Two helices on a mixed surface: an account of one minibinder design run

The site poses a chemical problem of mixed character. Greasy and aromatic side chains (W5, F41, Y145, I156, F157, L160) lie among charged ones of both signs (D109, K111, K144, K159). A binder has to bury the first group without leaving the second unanswered. The target is the restriction endonuclease subunit S from Escherichia coli, possibly one domain of it, and the binder is a 73-residue minibinder that meets it with two helices. All structures and binding effects described here are computed estimates, and none has been tested at the bench.

Target sequence: MGSKWEKIKLKEVVDIITTKVDVSQISLCDYISTENMLTNFGGISIANSKPSTGKITKFHSGDILFSNIRTYFKKLWLADRTGGCSNDVIVFRPKKHINSNYILSVLMDQKFIEYTVLTSKGTKMPRGDKTAILDYEFNLAPDKYCQHIAKTNTLIFSKLKSNEVINKSGDAANLLI

Starting binder sequence: DEDEEEIEGFKEGIRIHFNLLRFQERKIRRLRRRGFKDEQLEGFKELDKQFPDVYKELKRDYNRVRRRYRRRR

In the starting model, helix 1 of the binder runs from E2, near the target's K4, past F10 on W5 and Y145, to F23 in a pocket lined by F41, M108, I156, F157 and L160. Helix 2 adds F44 and L47 near K159, and E57 and D61 beside K144. Each round below changes two binder residues at once and is compared with the reference, meaning the best design so far.

1. Entry for E12→R with R34→E; relative to the reference, binding is predicted to deteriorate severely. On helix 1, E12 pairs with the target's K111 and hydrogen-bonds to N139. R12 pairs with D109 instead and bonds to Y136, giving up K111 and N139. Nearby, E6 loses its contact with K4 and its bond to the backbone of W5. R34 has little contact to lose. The charge reversal at 12 probably costs more than the new D109 pairing returns. The reference stands.

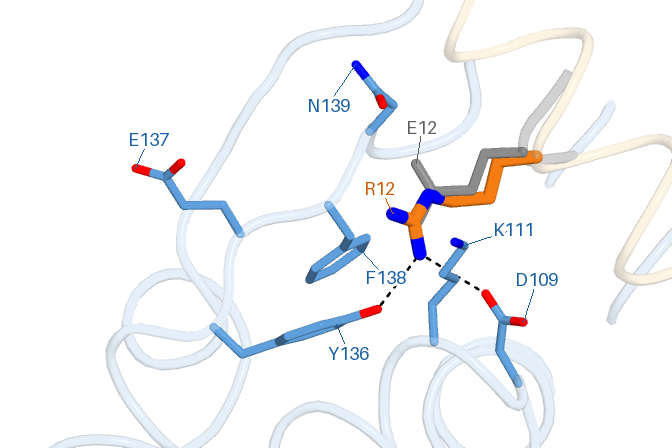
Close-up of E12→R near target residues D109, K111, Y136 and N139, with the old side chain in gray, the new one in orange and the target's residues in blue. Throughout, dashed lines are the polar contacts of just the one model drawn; the text follows the consensus of the predictions, so the two can differ.

2. Change: H17→Y with G43→D. Verdict: predicted neutral for binding. Y17, in the middle of helix 1, keeps everything H17 had: packing on the target's I149 and T152, and a hydrogen bond to T152. D43, at the start of helix 2, now packs against K159, which G43 only grazed. An aromatic ring with a polar group seems to serve equally well at 17. The reference is not replaced.

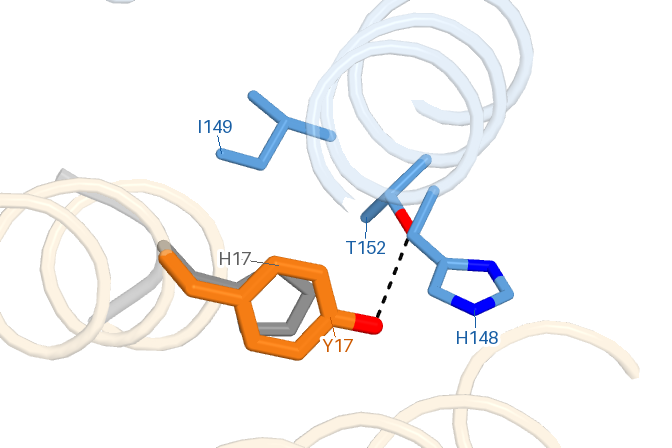
Close-up of H17→Y beside target residues H148, I149 and T152.

3. The predicted effect of L20→R with F36→Y on binding is strongly negative. L20 sits mid-helix 1 against the target's S105, M108, T152 and N153. R20 keeps only M108 from that set as packing, and hydrogen-bonds to N101 and S105. Y36, in the loop, gains contacts with I166 and D171, yet the whole binder shifts in the model. A long, charged side chain is probably a poor replacement for leucine in this greasy spot. The reference remains.

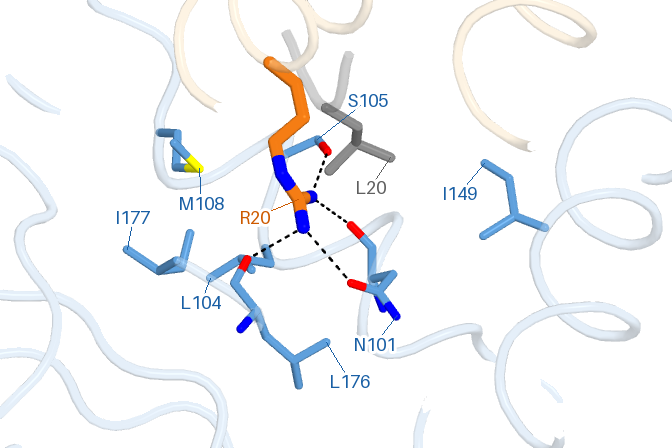
Close-up of L20→R with target residues N101, S105 and M108 among those drawn.

4. F10→M with R15→K appears highly detrimental to binding in the model. F10, near the start of helix 1, lies across the target's W5 and Y145; M10 keeps W5 and loses Y145. K15 preserves the salt bridge to D109 that R15 makes. Nearby, E6 also lets go of K4 and W5. Losing an aromatic ring beside two others is a likely part of the cost, though the round doesn't separate the two changes. The reference stays.

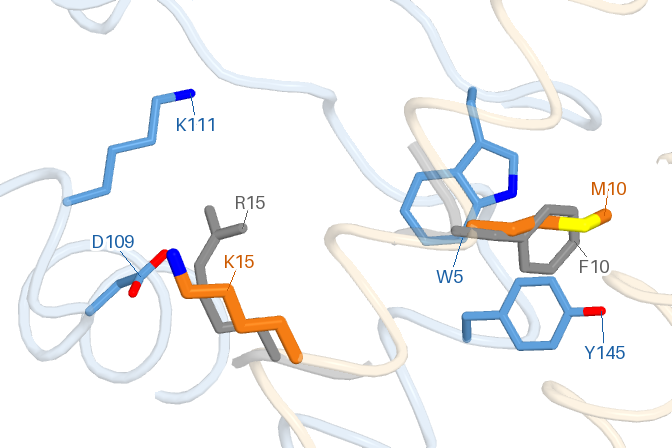
Close-up of F10→M and R15→K with target residues W5, D109, K111 and Y145.

5. Entry for K27→S with Q50→Y; relative to the reference, binding is predicted to improve. S27, late in helix 1, still touches the target's L160, as K27 did. On helix 2, Q50 had only grazed K151 and L155, whereas Y50 packs on K151 and T152 and hydrogen-bonds to the backbone of H148. The larger tyrosine plausibly helps, but the gain belongs to the pair. It comes despite E12 losing its salt bridge to K111. Both changes are carried forward into a new reference.

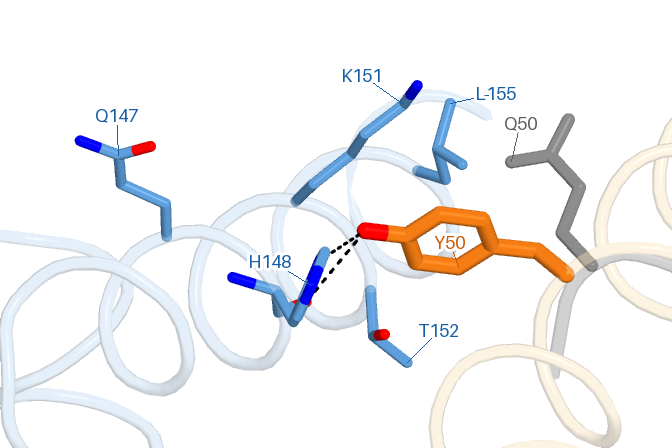
Close-up of Q50→Y with target residues H148, K151, T152 and L155.

6. Change: L20→Y with Q40→I. Verdict: predicted strongly destabilizing for binding. L20 again starts out packed on the target's S105, M108, T152 and N153. This time the model settles on no reliable placement for either new side chain, so the contacts can't explain the loss. Tyrosine's extra bulk may be hard to fit where leucine sat. The reference is kept.

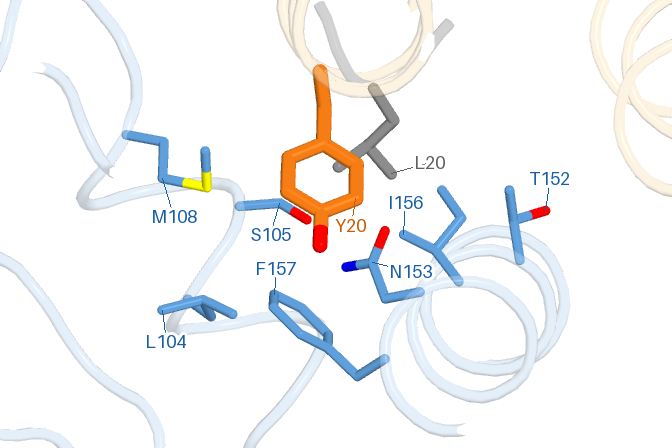
Close-up of L20→Y with target residues S105, M108, T152 and N153 among those drawn.

7. The predicted effect of E6→Q with G43→P on binding is positive. Q6, on the first turns of helix 1, repeats E6's contacts: packing on the target's K4 and W5, and a hydrogen bond to the backbone of W5. P43 packs on K159, where G43 barely reached. H17 regains I149 and its bond to T152, while Y50 gives up T152. The direct contacts change too little to say which change matters. Both are carried forward, making a new reference.

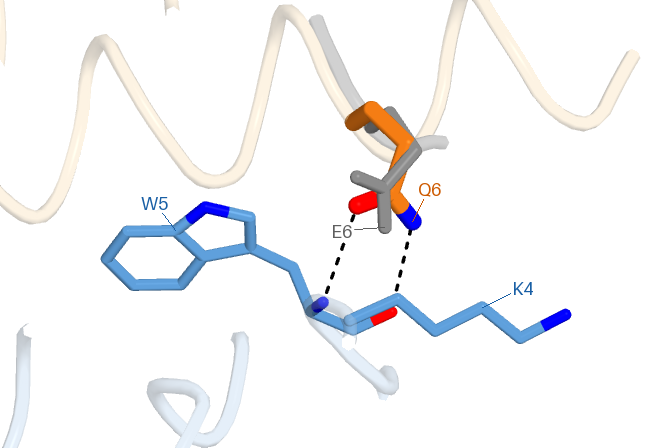
Close-up of E6→Q beside target residues K4 and W5.

8. E5→K with Q24→G appears detrimental to binding by the model's estimate. E5 hydrogen-bonds to the backbone of the target's K7; K5 finds no lasting partner, and neighboring E2 drops its salt bridge to K4. G24 merely grazes I156, on which Q24 packs. A positive charge among the target's lysines is a plausible problem, but the glycine may contribute too. The reference stands.

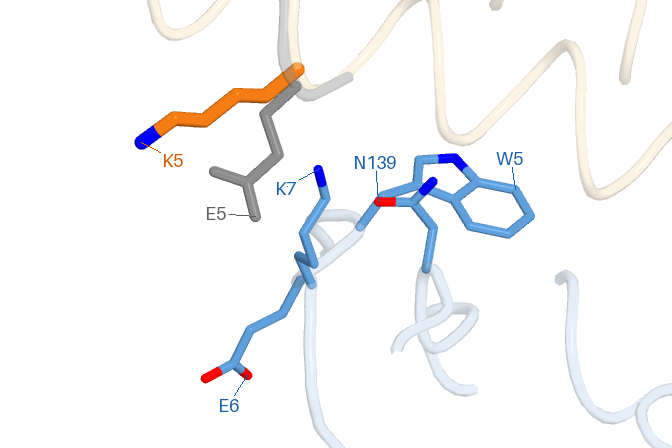
Close-up of E5→K with target residues W5, E6, K7 and N139.

9. Entry for E46→R with E57→R; relative to the reference, binding is predicted to deteriorate severely. Both glutamates lie on helix 2 and pair with target lysines, E46 with K159 and E57 with K144. R46 now faces K159 with like charge. R57 loses K144 and the hydrogen bond to H148. Repulsion and lost salt bridges fit the result, without showing which position weighs more. The reference is unchanged.

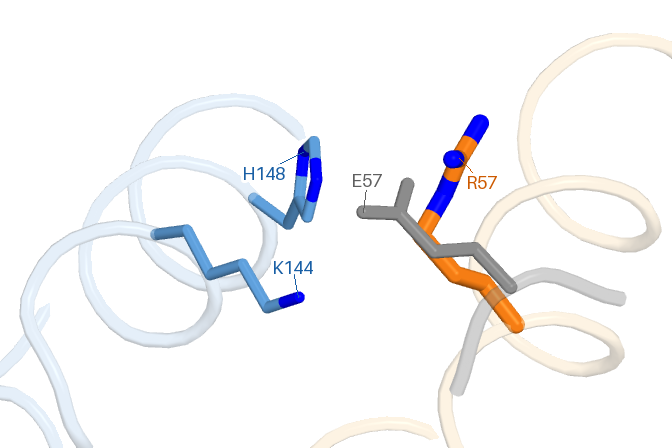
Close-up of E57→R with target residues K144 and H148.

10. Change: Q24→K with L47→V. Verdict: predicted destabilizing for binding. K24 still packs on the target's I156. On helix 2, V47 touches L155 in place of the T152 and I156 contacts made by L47. Valine is smaller and may fill the space less well, though the lysine could share the blame. The reference holds.

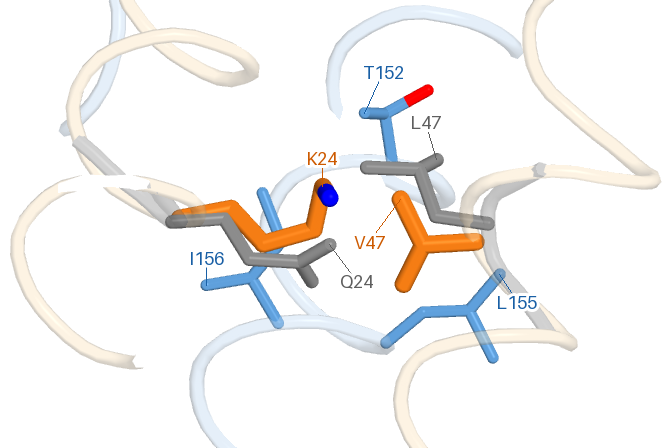
Close-up of Q24→K and L47→V with target residues T152, L155 and I156.

11. The predicted effect of Q24→K with R30→E on binding is negative. K24 again keeps its packing on the target's I156, and E30 only grazes I177, where R30 had no steady contact. H17 loses H148 and I149, while L47, Y50 and F51 gain contacts on helix 2. These mixed shifts don't explain the decline. The reference remains.

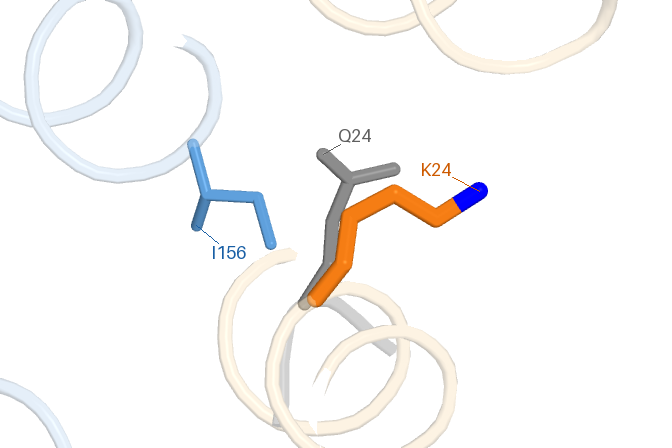
Close-up of Q24→K beside target residue I156.

12. F10→M with N19→E appears highly detrimental to binding in the model. As in round 4, M10 holds the target's W5 but loses Y145. N19 hydrogen-bonds to D109; E19 sits near that same aspartate with like charge, and bonds to the backbone of Q110 instead. Repulsion at 19 and the lost aromatic ring at 10 could both contribute. The reference stays.

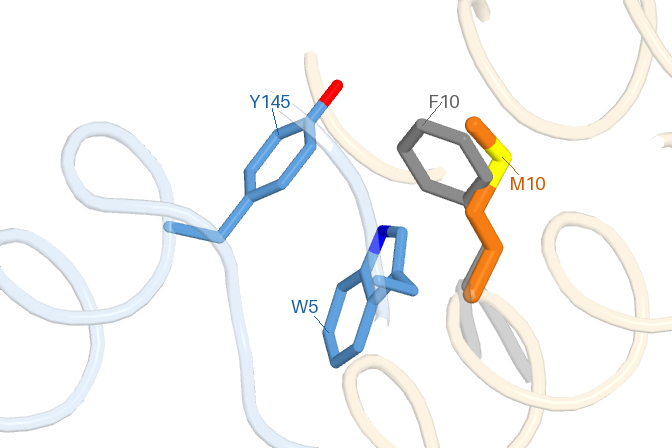
Close-up of F10→M with target residues W5 and Y145.

13. Entry for E5→D with Q6→W; relative to the reference, binding is predicted to deteriorate. D5 loses the bond to the backbone of the target's K7. W6 packs on W5 and Y145 and bonds to the backbone of S3, but gives up K4 and the backbone of W5. Aspartate is shorter than glutamate, which may explain the loss at 5; the tryptophan's own effect is unresolved. The reference is retained.

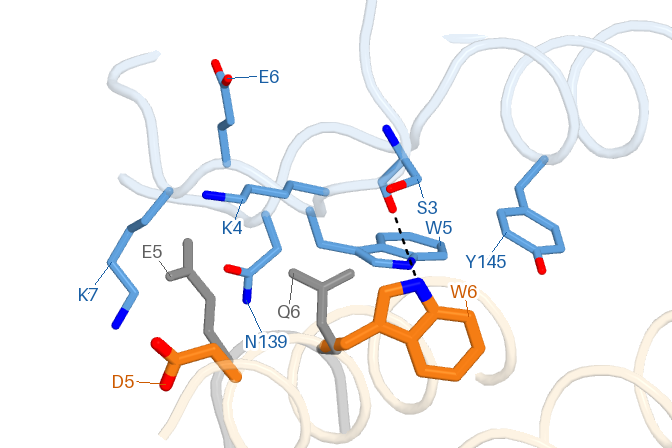
Close-up of E5→D and Q6→W with target residues S3, K4, W5, K7 and Y145 among those drawn.

14. Change: E12→L with D61→V. Verdict: predicted strongly destabilizing for binding. L12 still packs on the target's F138 and N139 but loses the hydrogen bonds to N139. Near the end of helix 2, V61 gives up the salt bridge to K144 and the bond to Y145. Two polar side chains become greasy ones that can't replace those interactions, a likely cause. The reference stands.

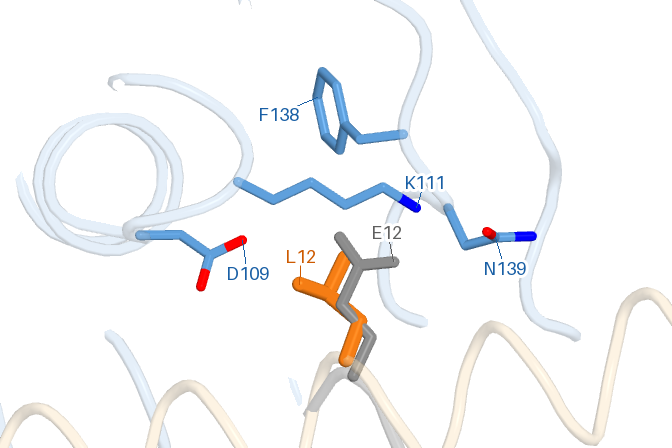
Close-up of E12→L with target residues D109, K111, F138 and N139.

15. The predicted effect of F23→L with E46→M on binding is strongly negative. F23 fills the pocket formed by the target's F41, M108, I156, F157 and L160; L23 touches only F157. M46 loses both L155 and the salt bridge to K159. The smaller side chain probably leaves the pocket underfilled, while the lost charge at 46 may add to the damage. The reference is kept.

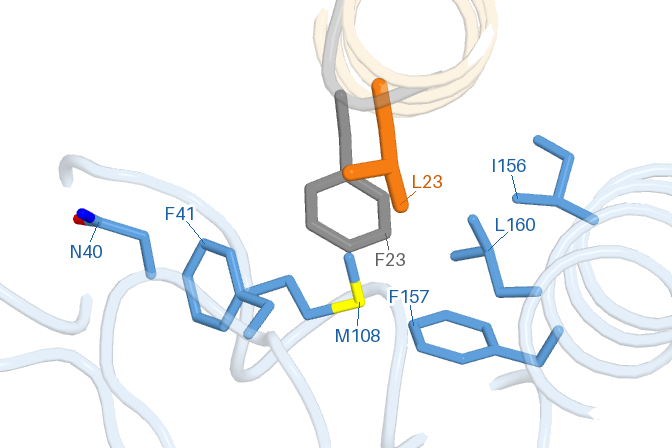
Close-up of F23→L with target residues F41, M108, I156, F157 and L160 among those drawn.

16. E5→M with L20→V appears highly detrimental to binding in the model. M5 loses the backbone of the target's K7. V20 keeps T152 and N153 and gains I156, but lets go of M108. Valine's smaller size may matter here, although E12 regains its salt bridge to K111 and the loss can't be assigned to one change. The reference remains.

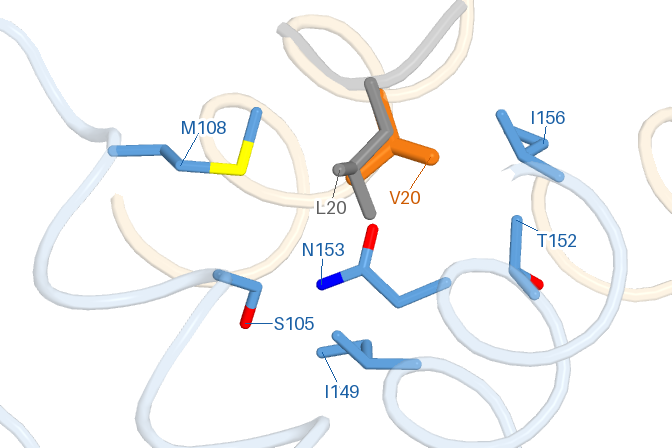
Close-up of L20→V with target residues M108, T152, N153 and I156 among those drawn.

17. Entry for G9→S with Y50→E; relative to the reference, binding is predicted to deteriorate severely. S9 gains packing on the target's W5 and N139 and a hydrogen bond to N139. E50 only grazes K151 and L155, and loses the bond to H148 that Y50 makes. Losing the tyrosine's ring is a plausible cause, but S9 is not cleared by its new contacts. The reference holds.

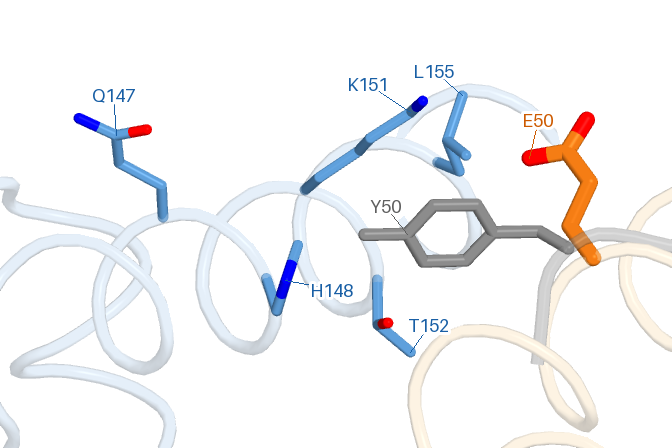
Close-up of Y50→E with target residues H148, K151 and L155 among those drawn.

18. Change: F10→E with Q24→Y. Verdict: predicted strongly destabilizing for binding. E10 still packs on the target's W5 and hydrogen-bonds to Y145, but no longer packs on that ring. Y24 keeps I156. Placing a charge where an aromatic ring sat probably hurts, with Y24's share unknown. The reference is unchanged.

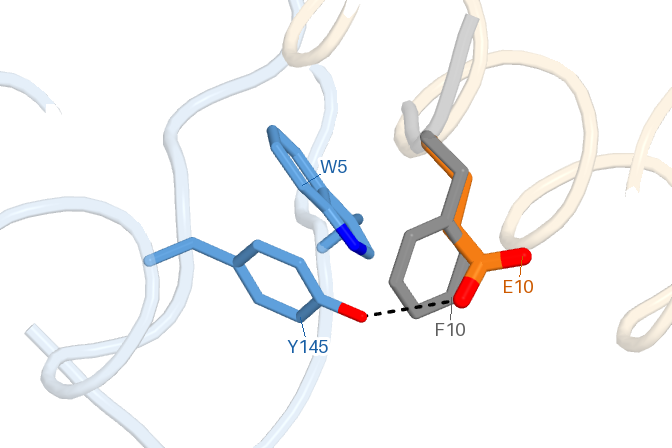
Close-up of F10→E with target residues W5 and Y145.

The best design is therefore the one from round 7, which carries K27→S, Q50→Y, E6→Q and G43→P. It is predicted to bind far better than the start.

Final binder sequence: DEDEEQIEGFKEGIRIHFNLLRFQERSIRRLRRRGFKDEQLEPFKELDKYFPDVYKELKRDYNRVRRRYRRRR

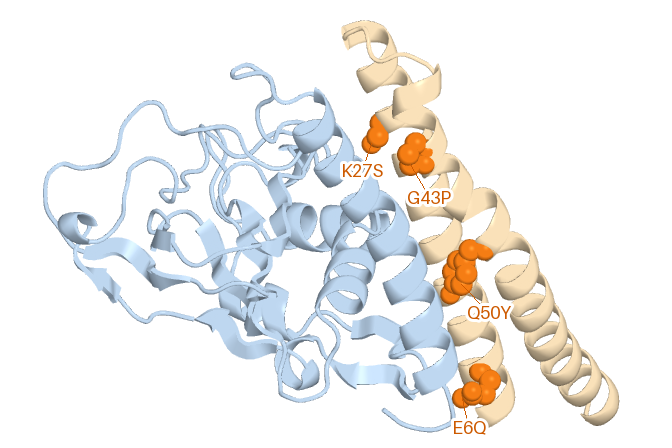
The whole final complex, with the target in pale blue, the binder in pale orange and the side chains that differ from the start as orange spheres.

What this target wants, as far as the predictions go, is a greasy helix 1 edged with well-placed charge. They favor phenylalanine at 10, against W5 and Y145, and at 23, in the F41 pocket. They favor leucine at 20, where arginine, tyrosine and valine all come with large losses. Glutamate looks best at 12, near N139 and K111, and at 5, where every replacement loses the backbone of K7.

On helix 2, the predictions favor acids at 46, 57 and 61, facing K159 and K144, and tyrosine at 50, near H148 and K151. Position 17 tolerates histidine or tyrosine. Position 24 is less clear: glycine, lysine and tyrosine all appear in losing pairs, even where the contact with I156 survives.

The things to avoid are positive charge facing the target's lysines, negative charge added beside D109, and small or charged side chains in the greasy spots. Because every round changed two residues, these are leanings for each position, not isolated effects.